# An antibody Fv against a bacterial TfoX N-terminal domain

The binder covers a surface of a bacterial TfoX N-terminal domain-containing protein where a largely polar helix runs into a long loop. Acidic side chains, lysines and a few exposed hydrophobic residues share this surface, which also takes in parts of a strand and another helix.

Target sequence: MPHTSANGYMFSLLNKDGELGIRFSKEVQEKYIQEWDSGLFKSYNSVMHGYVLVPTHMFEDLDKLAKYLSQSYDYVMSLDPK

Starting antibody Fv: VH: QVQLQESGPGLVKPSETLSLTCTVSGFSVSNYLLHWVRQAPGKGLEWLGVILKDGRTRYNTPFTSRLTISVDTSKNQFSLKLSSVTAADTAVYYCARMSDLALAHWGQGTLVTVSS VL: EIVLTQSPDFQSVTPKEKVTITCRASQSVEDYLHWYQQKPDQSPKLLIKHASTLVSGIPSRFSGSGSGTDFTLTINSLEAEDAATYYCQQKATVLPTFGQGTKLEIK

Modelled complex:
């Protein structure tokens, strides 16, 4: 599946249904879900720990999506390297 | 000091539109996810829908054709309209505010009876 | 849609006893599971958020546990004022759902 990785961690992923998941810290996940009325990201019918679902309307604002991807990148870069 | 209060007619005739307003204080309607939940007499809680900070709405599947949630920021209120009501829509209607992904603040509820 | 199934539907309980109520989700909600208390003719009141976090002002006799699909609300020493209906609710998906409720009555 298409994905992005940095520092030895995946931080974004497309599932089979074409949905996008982005990895964040737990605190950011909760704020994101509340801000966008979103939920947990799933792949193969299983919740992927650490990933939030990008709602379909966010693809209409690629600048904002890029900012969230950058935030996710910064998050995984803050972790100990794998 | 967060308060929500439902208001509207307690009796609505079948086939007409149920219309309720939630008046809030202690916060701005534009800063939170705002929900409607109902409870038929003697039954459980049923989530109806939410209005997002940017005015987008999401409705529970059975209600997508009949439900409208809207906000009036100048009055610090948000509203529910449910069209084409039947006796099955008789319930206590609650407005609620989501915080930390939980419905932390609720109005006191208002009973709406659908009867001829 | 995530279905939340509570057990039991109804329980008659004695003060000072320990009471447990369960909530089972049809798929994982991680810890995005909340508990509410509703007394007769009152609005629901949030008790526990995120499976186990006690809300400020709620008595310490209430506790929550679990993650994924299986959750428990516990009242360690039941008081008469705890007679109410209890609901679990999830916000792990875009469509939040409630369990069917568990009614506790005092003997």
């Amino acid at each position: 599946m298409p994905h992005t990785s940095a520092n030895g961690y995946m931080f974004s992923l497309l599932n089979k249904d074409g949905e996008l998941g982005i990895r964040f810290s737990k605190e950011v996940q909760e704020k994101y879900i509340q801000e966008w009325d979103s939920g947990l990201f799933k792949s193969y019918n299983s919740v992927m720990h650490g990933y939030v679902l990008v709602p379909t309307h966010m693809f209409e604002d690629l600048d904002k999506l890029a900012k969230y991807l950058s935030q996710s990148y910064d998050y995984v870069m803050s972790l100990d390297p794998k | 000091q967060v308060q929500l209060q439902e208001s509207g007619p307690g009796l609505v005739k079948p086939s007409e539109t149920l219309s309720l307003t939630c008046t809030v204080s202690g916060f701005s309607v534009s800063n939170y996810l705002l929900h409607w939940v109902r409870q038929a007499p003697g039954k459980g809680l049923e989530w109806l829908g939410v209005i997002l900070k940017d005015g987008r709405t999401r409705y529970n599947t059975p209600f997508t054709s009949r439900l409208t949630i809207s906000v009036d920021t100048s009055k610090n209120q948000f509203s529910l309209k449910l069209s084409s009501v039947t006796a099955a829509d008789t319930a206590v209607y609650y407005c609620a505010r989501m915080s930390d992904l939980a419905l932390a603040h609720w109005g006191q509820g208002t009973l709406v009876t659908v009867s001829s | 849609e995530i279905v939340l199934t509570q057990s039991p539907d109804f329980q008659s309980v004695t003060p000072k006893e320990k009471v447990t109520i369960t909530c089972r989700a049809s798929q994982s909600v991680e810890d995005y599971l909340h508990w509410y208390q509703q007394k007769p003719d009152q609005s629901p009141k949030l008790l526990i958020k995120h499976a186990s976090t006690l809300v400020s002002g709620i008595p310490s006799r209430f506790s929550g546990s679990g993650s994924g699909t299986d959750f428990t609300l516990t009242i360690n020493s039941l008081e008469a004022e705890d007679a109410a209906t209890y609901y679990c609710q999830q916000k792990a998906t875009v469509l939040p759902t409630f369990g069917q409720g568990t009614k506790l009555e005092i003997k």

The target's helix presents Lys26, Glu30, Ile33, Gln34 and Glu35, and its loop includes Asp37, Ser38, Leu40 and Lys42. Numbering is sequential along each chain and follows no antibody scheme. All structures and outcomes here are computed predictions, untested by experiment.

Each step makes one or two changes to the parent, the best design up to that point.

## 1. Light-chain Thr93Asp

Light-chain Thr93, in CDR-L3, only grazes target Ser38 and Gly39. Introducing Thr93Asp is predicted to tighten binding.

The aspartate forms a salt bridge with target Lys42, the likely source of the gain. Hydrogen bonds also appear between the heavy-chain Met98 backbone and target Gln34, and between light-chain Glu30 and target His49. The change is carried forward.

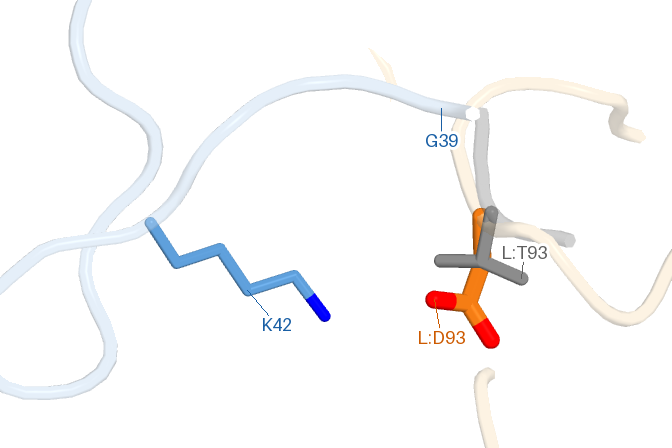
Light-chain Thr93Asp, with the old side chain in gray, the new one in orange, and target Gly39 and Lys42 in blue. Only one of the repeated predictions is pictured each time, with dashes for its possible hydrogen bonds; a bond that most other predictions lack is treated as absent in the text.

## 2. Heavy-chain Lys53Arg and Leu101Arg

Heavy-chain Lys53 forms a salt bridge with target Glu35. Heavy-chain Leu101, in CDR-H3, rests against target Glu30, Ile33 and Gln34, and its backbone hydrogen-bonds to that glutamine. With both changes, predicted affinity falls sharply.

No reliable pose emerges, and the parent stays. A charged group may fit poorly where leucine covers the helix, though the two changes are not separated.

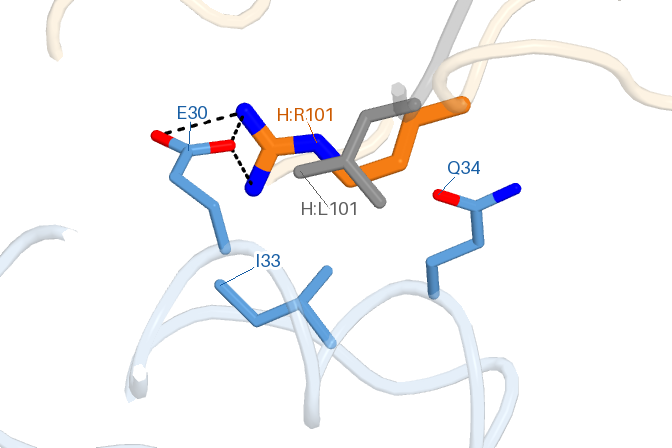
Heavy-chain Leu101Arg beside target Glu30, Ile33 and Gln34.

## 3. Light-chain Glu30Ala and Asp93Leu

Light-chain Glu30 lies against target Leu40 and Val47 and hydrogen-bonds to His49, while light-chain Asp93 pairs with target Lys42. Between variant and parent, the predicted advantage goes to the parent.

Alanine hardly reaches the target, and leucine meets target Lys42 without complementing its charge. The heavy-chain Met98 backbone bond is lost too. These losses apparently outweigh new hydrogen bonds from light-chain Ser28 and Tyr32 to target His49 and Gln29, respectively.

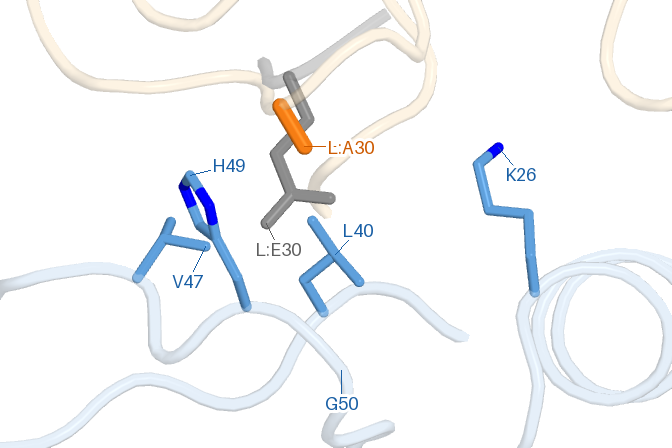
Light-chain Glu30Ala among target Lys26, Leu40, Val47 and His49.

## 4. Heavy-chain Ser99Tyr and Leu101Arg

Heavy-chain Ser99 just brushes target Gln34, whereas heavy-chain Leu101 sits against the helix. For this variant, modelled binding deteriorates greatly, and the parent stands.

The antibody cannot be placed with confidence. Leu101Arg is shared with step 2, which casts suspicion on it, but the bulky tyrosine may also contribute.

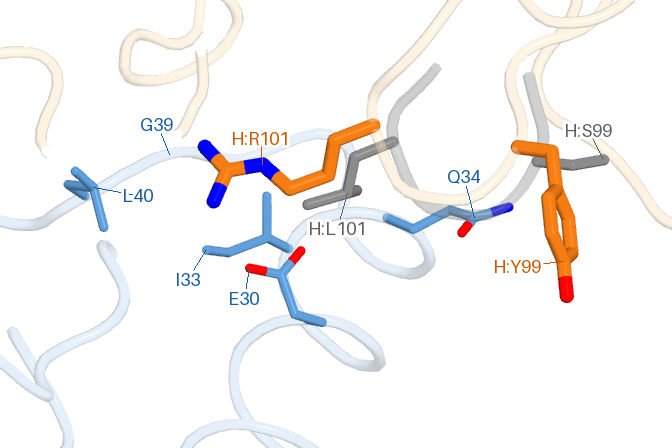
Heavy-chain Ser99Tyr and Leu101Arg with target Glu30, Ile33, Gln34, Gly39 and Leu40.

## 5. Heavy-chain Lys53Val and light-chain Tyr32Val

Heavy-chain Lys53 pairs with target Glu35, and light-chain Tyr32 spreads across target Lys26, Glu30, Ile33 and Leu40. As a result of these changes, computed affinity drops steeply, and neither is kept.

Neither valine makes a lasting contact, and the heavy-chain Met98 backbone bond disappears. Valine is probably too short to replace either the lysine's charged tip or the tyrosine's broad ring.

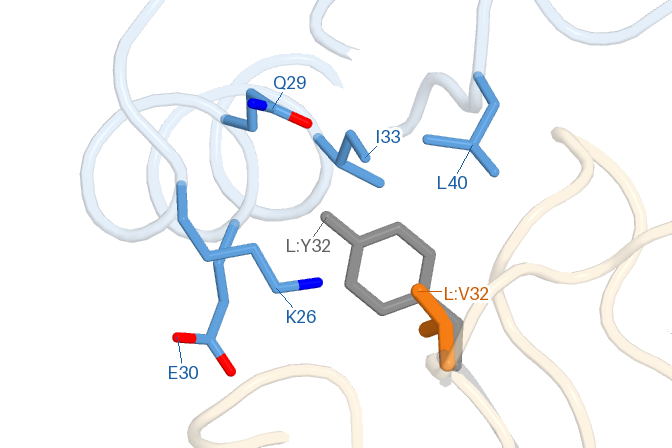
Light-chain Tyr32Val facing target Lys26, Glu30, Ile33 and Leu40.

## 6. Light-chain Tyr32Asp

This change involves only light-chain Tyr32, which spans the target's helix and loop residue Leu40. The variant is predicted to bind less readily than the parent and is set aside.

Aspartate makes only glancing contact with target Lys26 and Leu40. Even with a lysine nearby, a negative charge seems a poor substitute for aromatic packing.

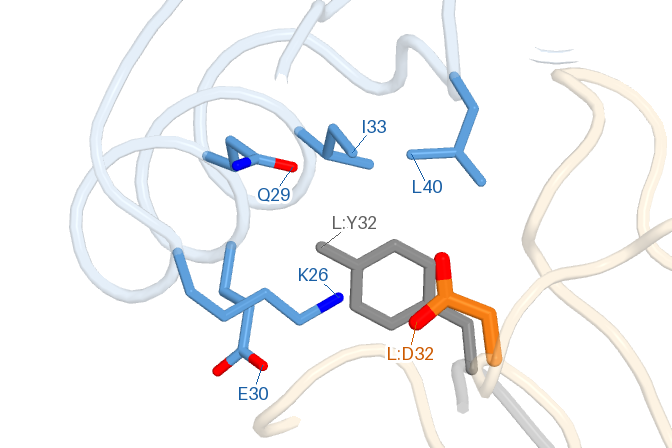
Light-chain Tyr32Asp with target Lys26, Glu30, Ile33 and Leu40.

## 7. Heavy-chain Arg56Gly

Heavy-chain Arg56, in CDR-H2, leans on target His57 and forms a salt bridge with Glu60. Introducing Arg56Gly is expected to weaken binding, so the arginine stays.

Glycine holds no steady contact. The lost packing and charge pairing are the likely cause, although a more flexible loop could add to the cost.

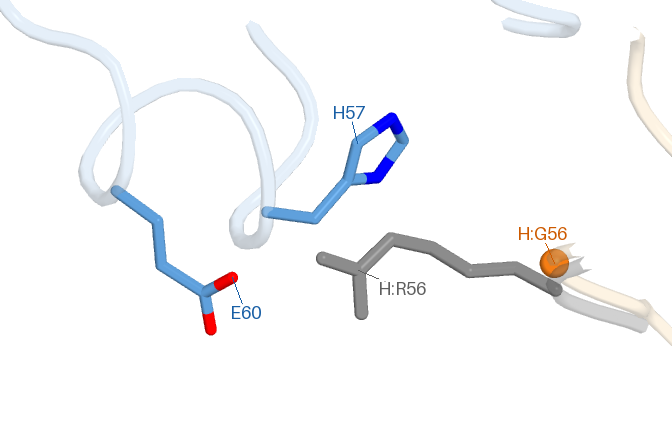
Heavy-chain Arg56Gly opposite target His57 and Glu60.

## 8. Heavy-chain Leu101His and light-chain Tyr32Glu

Heavy-chain Leu101 and light-chain Tyr32 both contact target Glu30 and Ile33. With the two changes, predicted affinity is far down, and the parent is retained.

The variant has no trustworthy pose from which to read contacts. Plausibly, making both side chains more polar strips away the nonpolar cover around target Ile33.

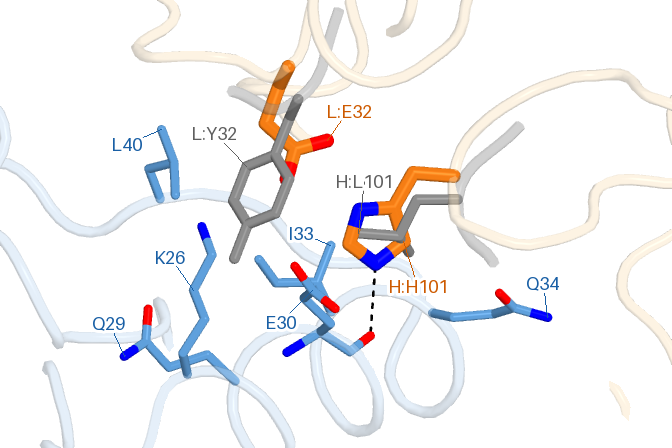
Heavy-chain Leu101His and light-chain Tyr32Glu around target Lys26, Glu30, Ile33, Gln34 and Leu40.

## 9. Heavy-chain Arg56Leu and light-chain Tyr32His

Heavy-chain Arg56 engages target His57 and Glu60, while light-chain Tyr32 covers target Lys26, Glu30, Ile33 and Leu40. In predicted binding, the parent keeps the advantage.

Leucine still meets target His57 but cannot form the salt bridge. The smaller histidine ring retains only target Glu30 and Leu40. Each replacement appears to do just part of the original job, and their shares of the loss are unknown.

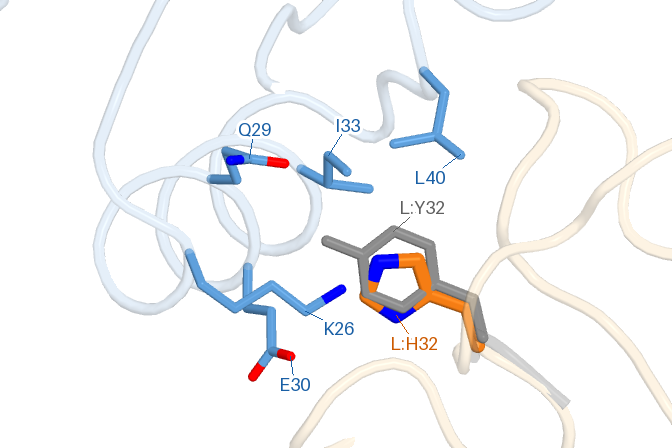
Light-chain Tyr32His near target Lys26, Glu30, Ile33 and Leu40.

## 10. Heavy-chain Leu52Thr and light-chain Val94Pro

Heavy-chain Leu52 contacts target Asp37, and light-chain Val94 contacts target Ser38. For this variant, modelled binding improves, and it becomes the parent.

Threonine stays against target Asp37, while proline touches target Gly39 as well as Ser38. Proline may steady CDR-L3, and a small polar residue may suit the neighbouring carboxylate, but neither change can be credited alone.

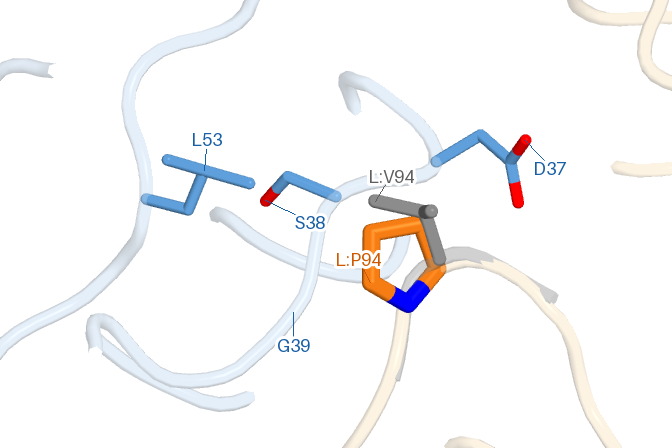
Light-chain Val94Pro beside target Asp37, Ser38, Gly39 and Leu53.

## 11. Light-chain Val29Gly

Light-chain Val29 has only marginal contact with target Leu40. As a result of Val29Gly, predicted affinity decreases, and the valine is kept.

Glycine has the same marginal contact, so the interface does not explain the loss. The valine may support the shape of CDR-L1, which carries light-chain Glu30 and Tyr32.

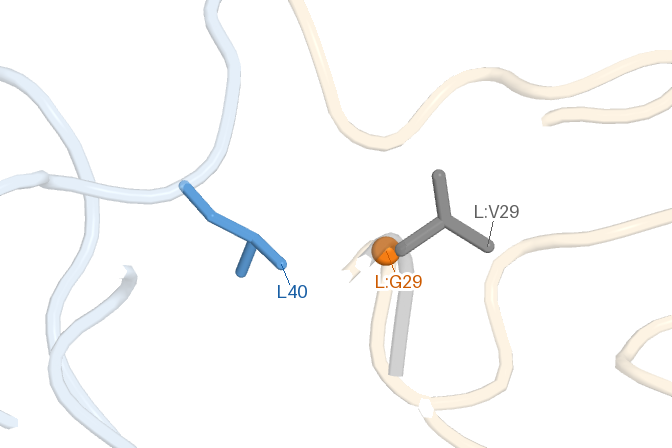
Light-chain Val29Gly near target Leu40.

## 12. Light-chain Pro94Met

Light-chain Pro94 fits against target Ser38 and Gly39. The Pro94Met variant is expected to bind less readily than the parent, so proline remains.

Methionine touches target Ser38 and Leu53. However, target Asp37 loses its backbone hydrogen bond from heavy-chain Arg58 and its salt bridge with light-chain Lys91. The longer side chain probably disturbs this polar network.

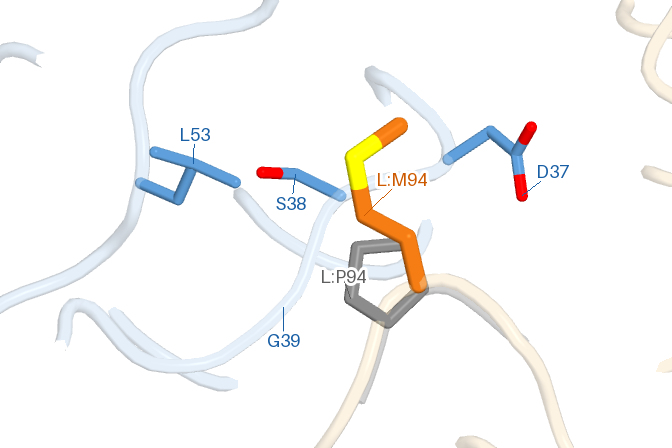
Light-chain Pro94Met with target Asp37, Ser38, Gly39 and Leu53.

## 13. Heavy-chain Tyr32Gly

Heavy-chain Tyr32, in CDR-H1, has no persistent contact with the target. Introducing Tyr32Gly is predicted to leave binding about the same, and the change is not adopted.

Glycine makes no steady contact either, which suggests that this ring matters little to the interface. Heavy-chain Leu33 loses its packing against target Asp37 at no evident cost.

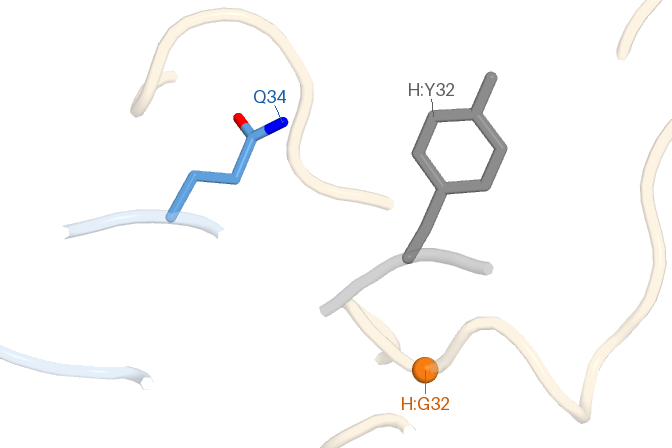
Heavy-chain Tyr32Gly with target Gln34.

## 14. Light-chain Ala92Tyr

Light-chain Ala92 nestles against target Leu40, and their backbones share a hydrogen bond. With Ala92Tyr, computed affinity plunges, and the parent stays.

No dependable pose is found. Backbone pairing requires a close approach, which probably leaves too little room for a tyrosine ring.

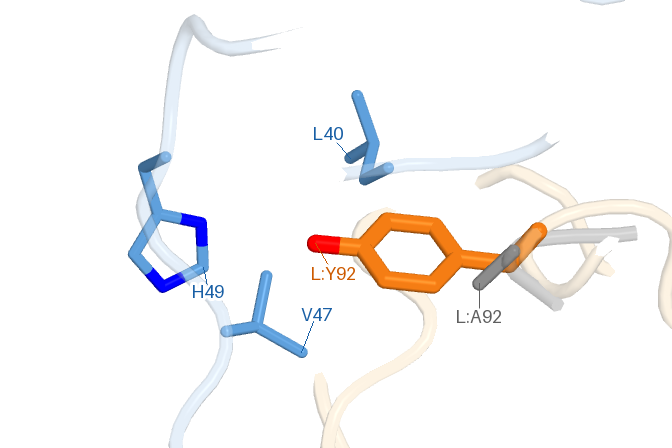
Light-chain Ala92Tyr beside target Leu40, Val47 and His49.

## 15. Heavy-chain Leu33His

Heavy-chain Leu33 lies against target Gln34 and Asp37, where the helix ends. Against the parent, the predicted advantage goes to the variant, which is carried forward.

Histidine keeps the contact with target Asp37 and hydrogen-bonds to the backbone of Gln34 and Glu35. Carbonyls at the end of a helix often lack partners, so a polar ring likely supplies what leucine cannot. Target Lys26 also gains a salt bridge with light-chain Glu30 and a hydrogen bond with light-chain Tyr32, and light-chain Pro94 reaches target Leu53.

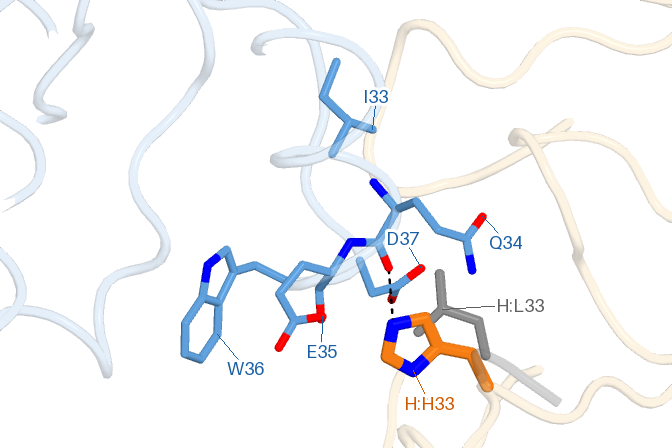
Heavy-chain Leu33His alongside target residues Ile33 to Asp37.

## 16. Heavy-chain Asn31Asp and Ser99Asp

Heavy-chain Asn31 makes no stable target contact, and heavy-chain Ser99 only skims target Gln34. For this variant, predicted binding improves, and both changes join the parent.

The aspartates engage the target no more than their predecessors, so the contacts offer no explanation. Loop conformation or longer-range electrostatics might be involved, through either change or both.

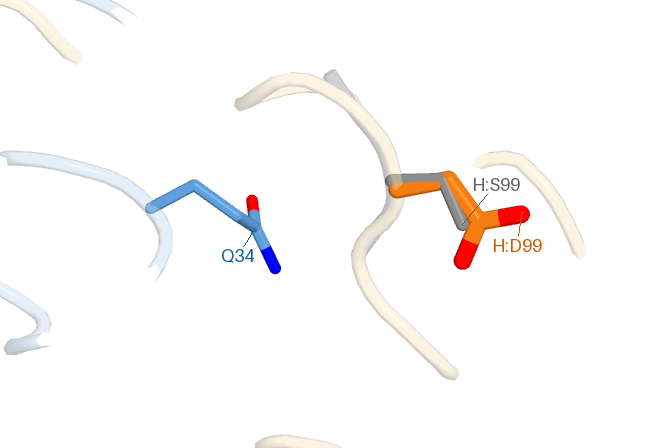
Heavy-chain Ser99Asp near target Gln34.

## 17. Heavy-chain His33Asn and light-chain Pro94Arg

Heavy-chain His33 bonds to the backbone of target Gln34 and Glu35, and light-chain Pro94 contacts target Ser38, Gly39 and Leu53. As a result of the changes, modelled affinity decreases, and both are dropped.

Asparagine keeps only the bond to target Gln34. Arginine touches target Ser38 and Leu53 and bonds to the Asp37 backbone, but heavy-chain Arg56, Arg58 and Asp100 lose hydrogen bonds to target His57, Asp37 and Gln34, respectively. The new bond seems insufficient to offset these losses.

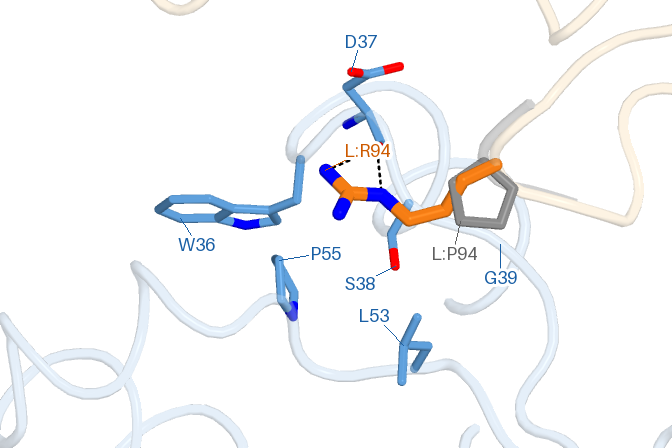
Light-chain Pro94Arg among target Asp37, Ser38, Gly39 and Leu53.

## 18. Heavy-chain Val50Tyr and light-chain Asp93Leu

Heavy-chain Val50 scarcely reaches target Asp37, while light-chain Asp93 pairs with target Lys42. The variant is predicted to bind far less readily than the parent, which is retained.

Tyrosine contacts and hydrogen-bonds to target Asp37, and heavy-chain Arg58 gains packing there. Leucine, however, gives up the salt bridge and merely grazes the loop. Heavy-chain His33 loses its hold on target Glu35 and Asp37, and the heavy-chain Met98 backbone bond vanishes. Crowding by the ring may compound the lost charge pair.

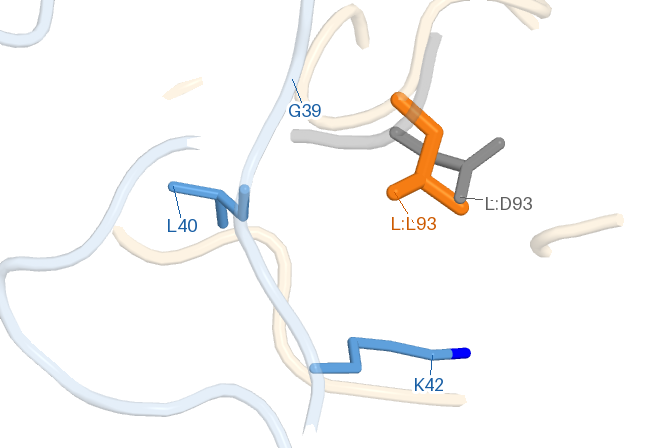
Light-chain Asp93Leu with target Gly39, Leu40 and Lys42.

## The highest-ranked design

The variant from step 16 ranks highest. It carries heavy-chain Asn31Asp, Leu33His, Leu52Thr and Ser99Asp, with light-chain Thr93Asp and Val94Pro. Its interface is modelled with confidence, and its predicted binding is far better than that of the starting design.

Final sequences: VH: QVQLQESGPGLVKPSETLSLTCTVSGFSVSDYHLHWVRQAPGKGLEWLGVITKDGRTRYNTPFTSRLTISVDTSKNQFSLKLSSVTAADTAVYYCARMDDLALAHWGQGTLVTVSS VL: EIVLTQSPDFQSVTPKEKVTITCRASQSVEDYLHWYQQKPDQSPKLLIKHASTLVSGIPSRFSGSGSGTDFTLTINSLEAEDAATYYCQQKADPLPTFGQGTKLEIK

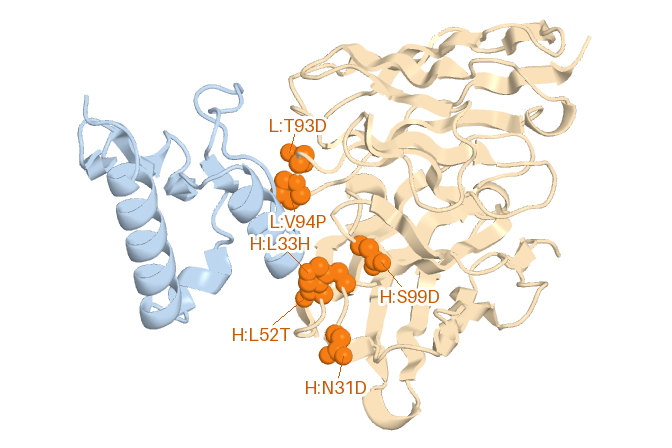
The whole final complex, with the target in pale blue, the binder in pale orange, and the side chains that differ from the start as orange spheres.

## What this target wants from a binder

The predictions favor broad packing over target Ile33 and Leu40, supplied by a large aromatic residue at light-chain 32 and leucine at heavy-chain 101, although the leucine is only ever changed alongside another residue. A small residue at light-chain 92 suits the backbone pairing with target Leu40.

Around this patch, they favor matched charges: aspartate at light-chain 93 for target Lys42, and arginine at heavy-chain 56 for target Glu60. The best model also pairs light-chain Glu30 and Asp31 with target Lys26, heavy-chain Lys53 with target Glu35, and heavy-chain Arg58 and light-chain Lys91 with target Asp37.

At the end of the helix, histidine is preferred at heavy-chain 33, while the CDR-H3 backbone holds target Gln34. Compact proline suits light-chain 94. Heavy-chain Thr52, Asp31 and Asp99 have support only from paired changes.

The predictions disfavor charged or smaller replacements in the central patch, bulk at light-chain 92, long side chains at light-chain 94, and glycine at light-chain 29 or heavy-chain 56. They also argue against gaining a new contact at the expense of the existing bonds to target Gln34, Asp37 and Lys42.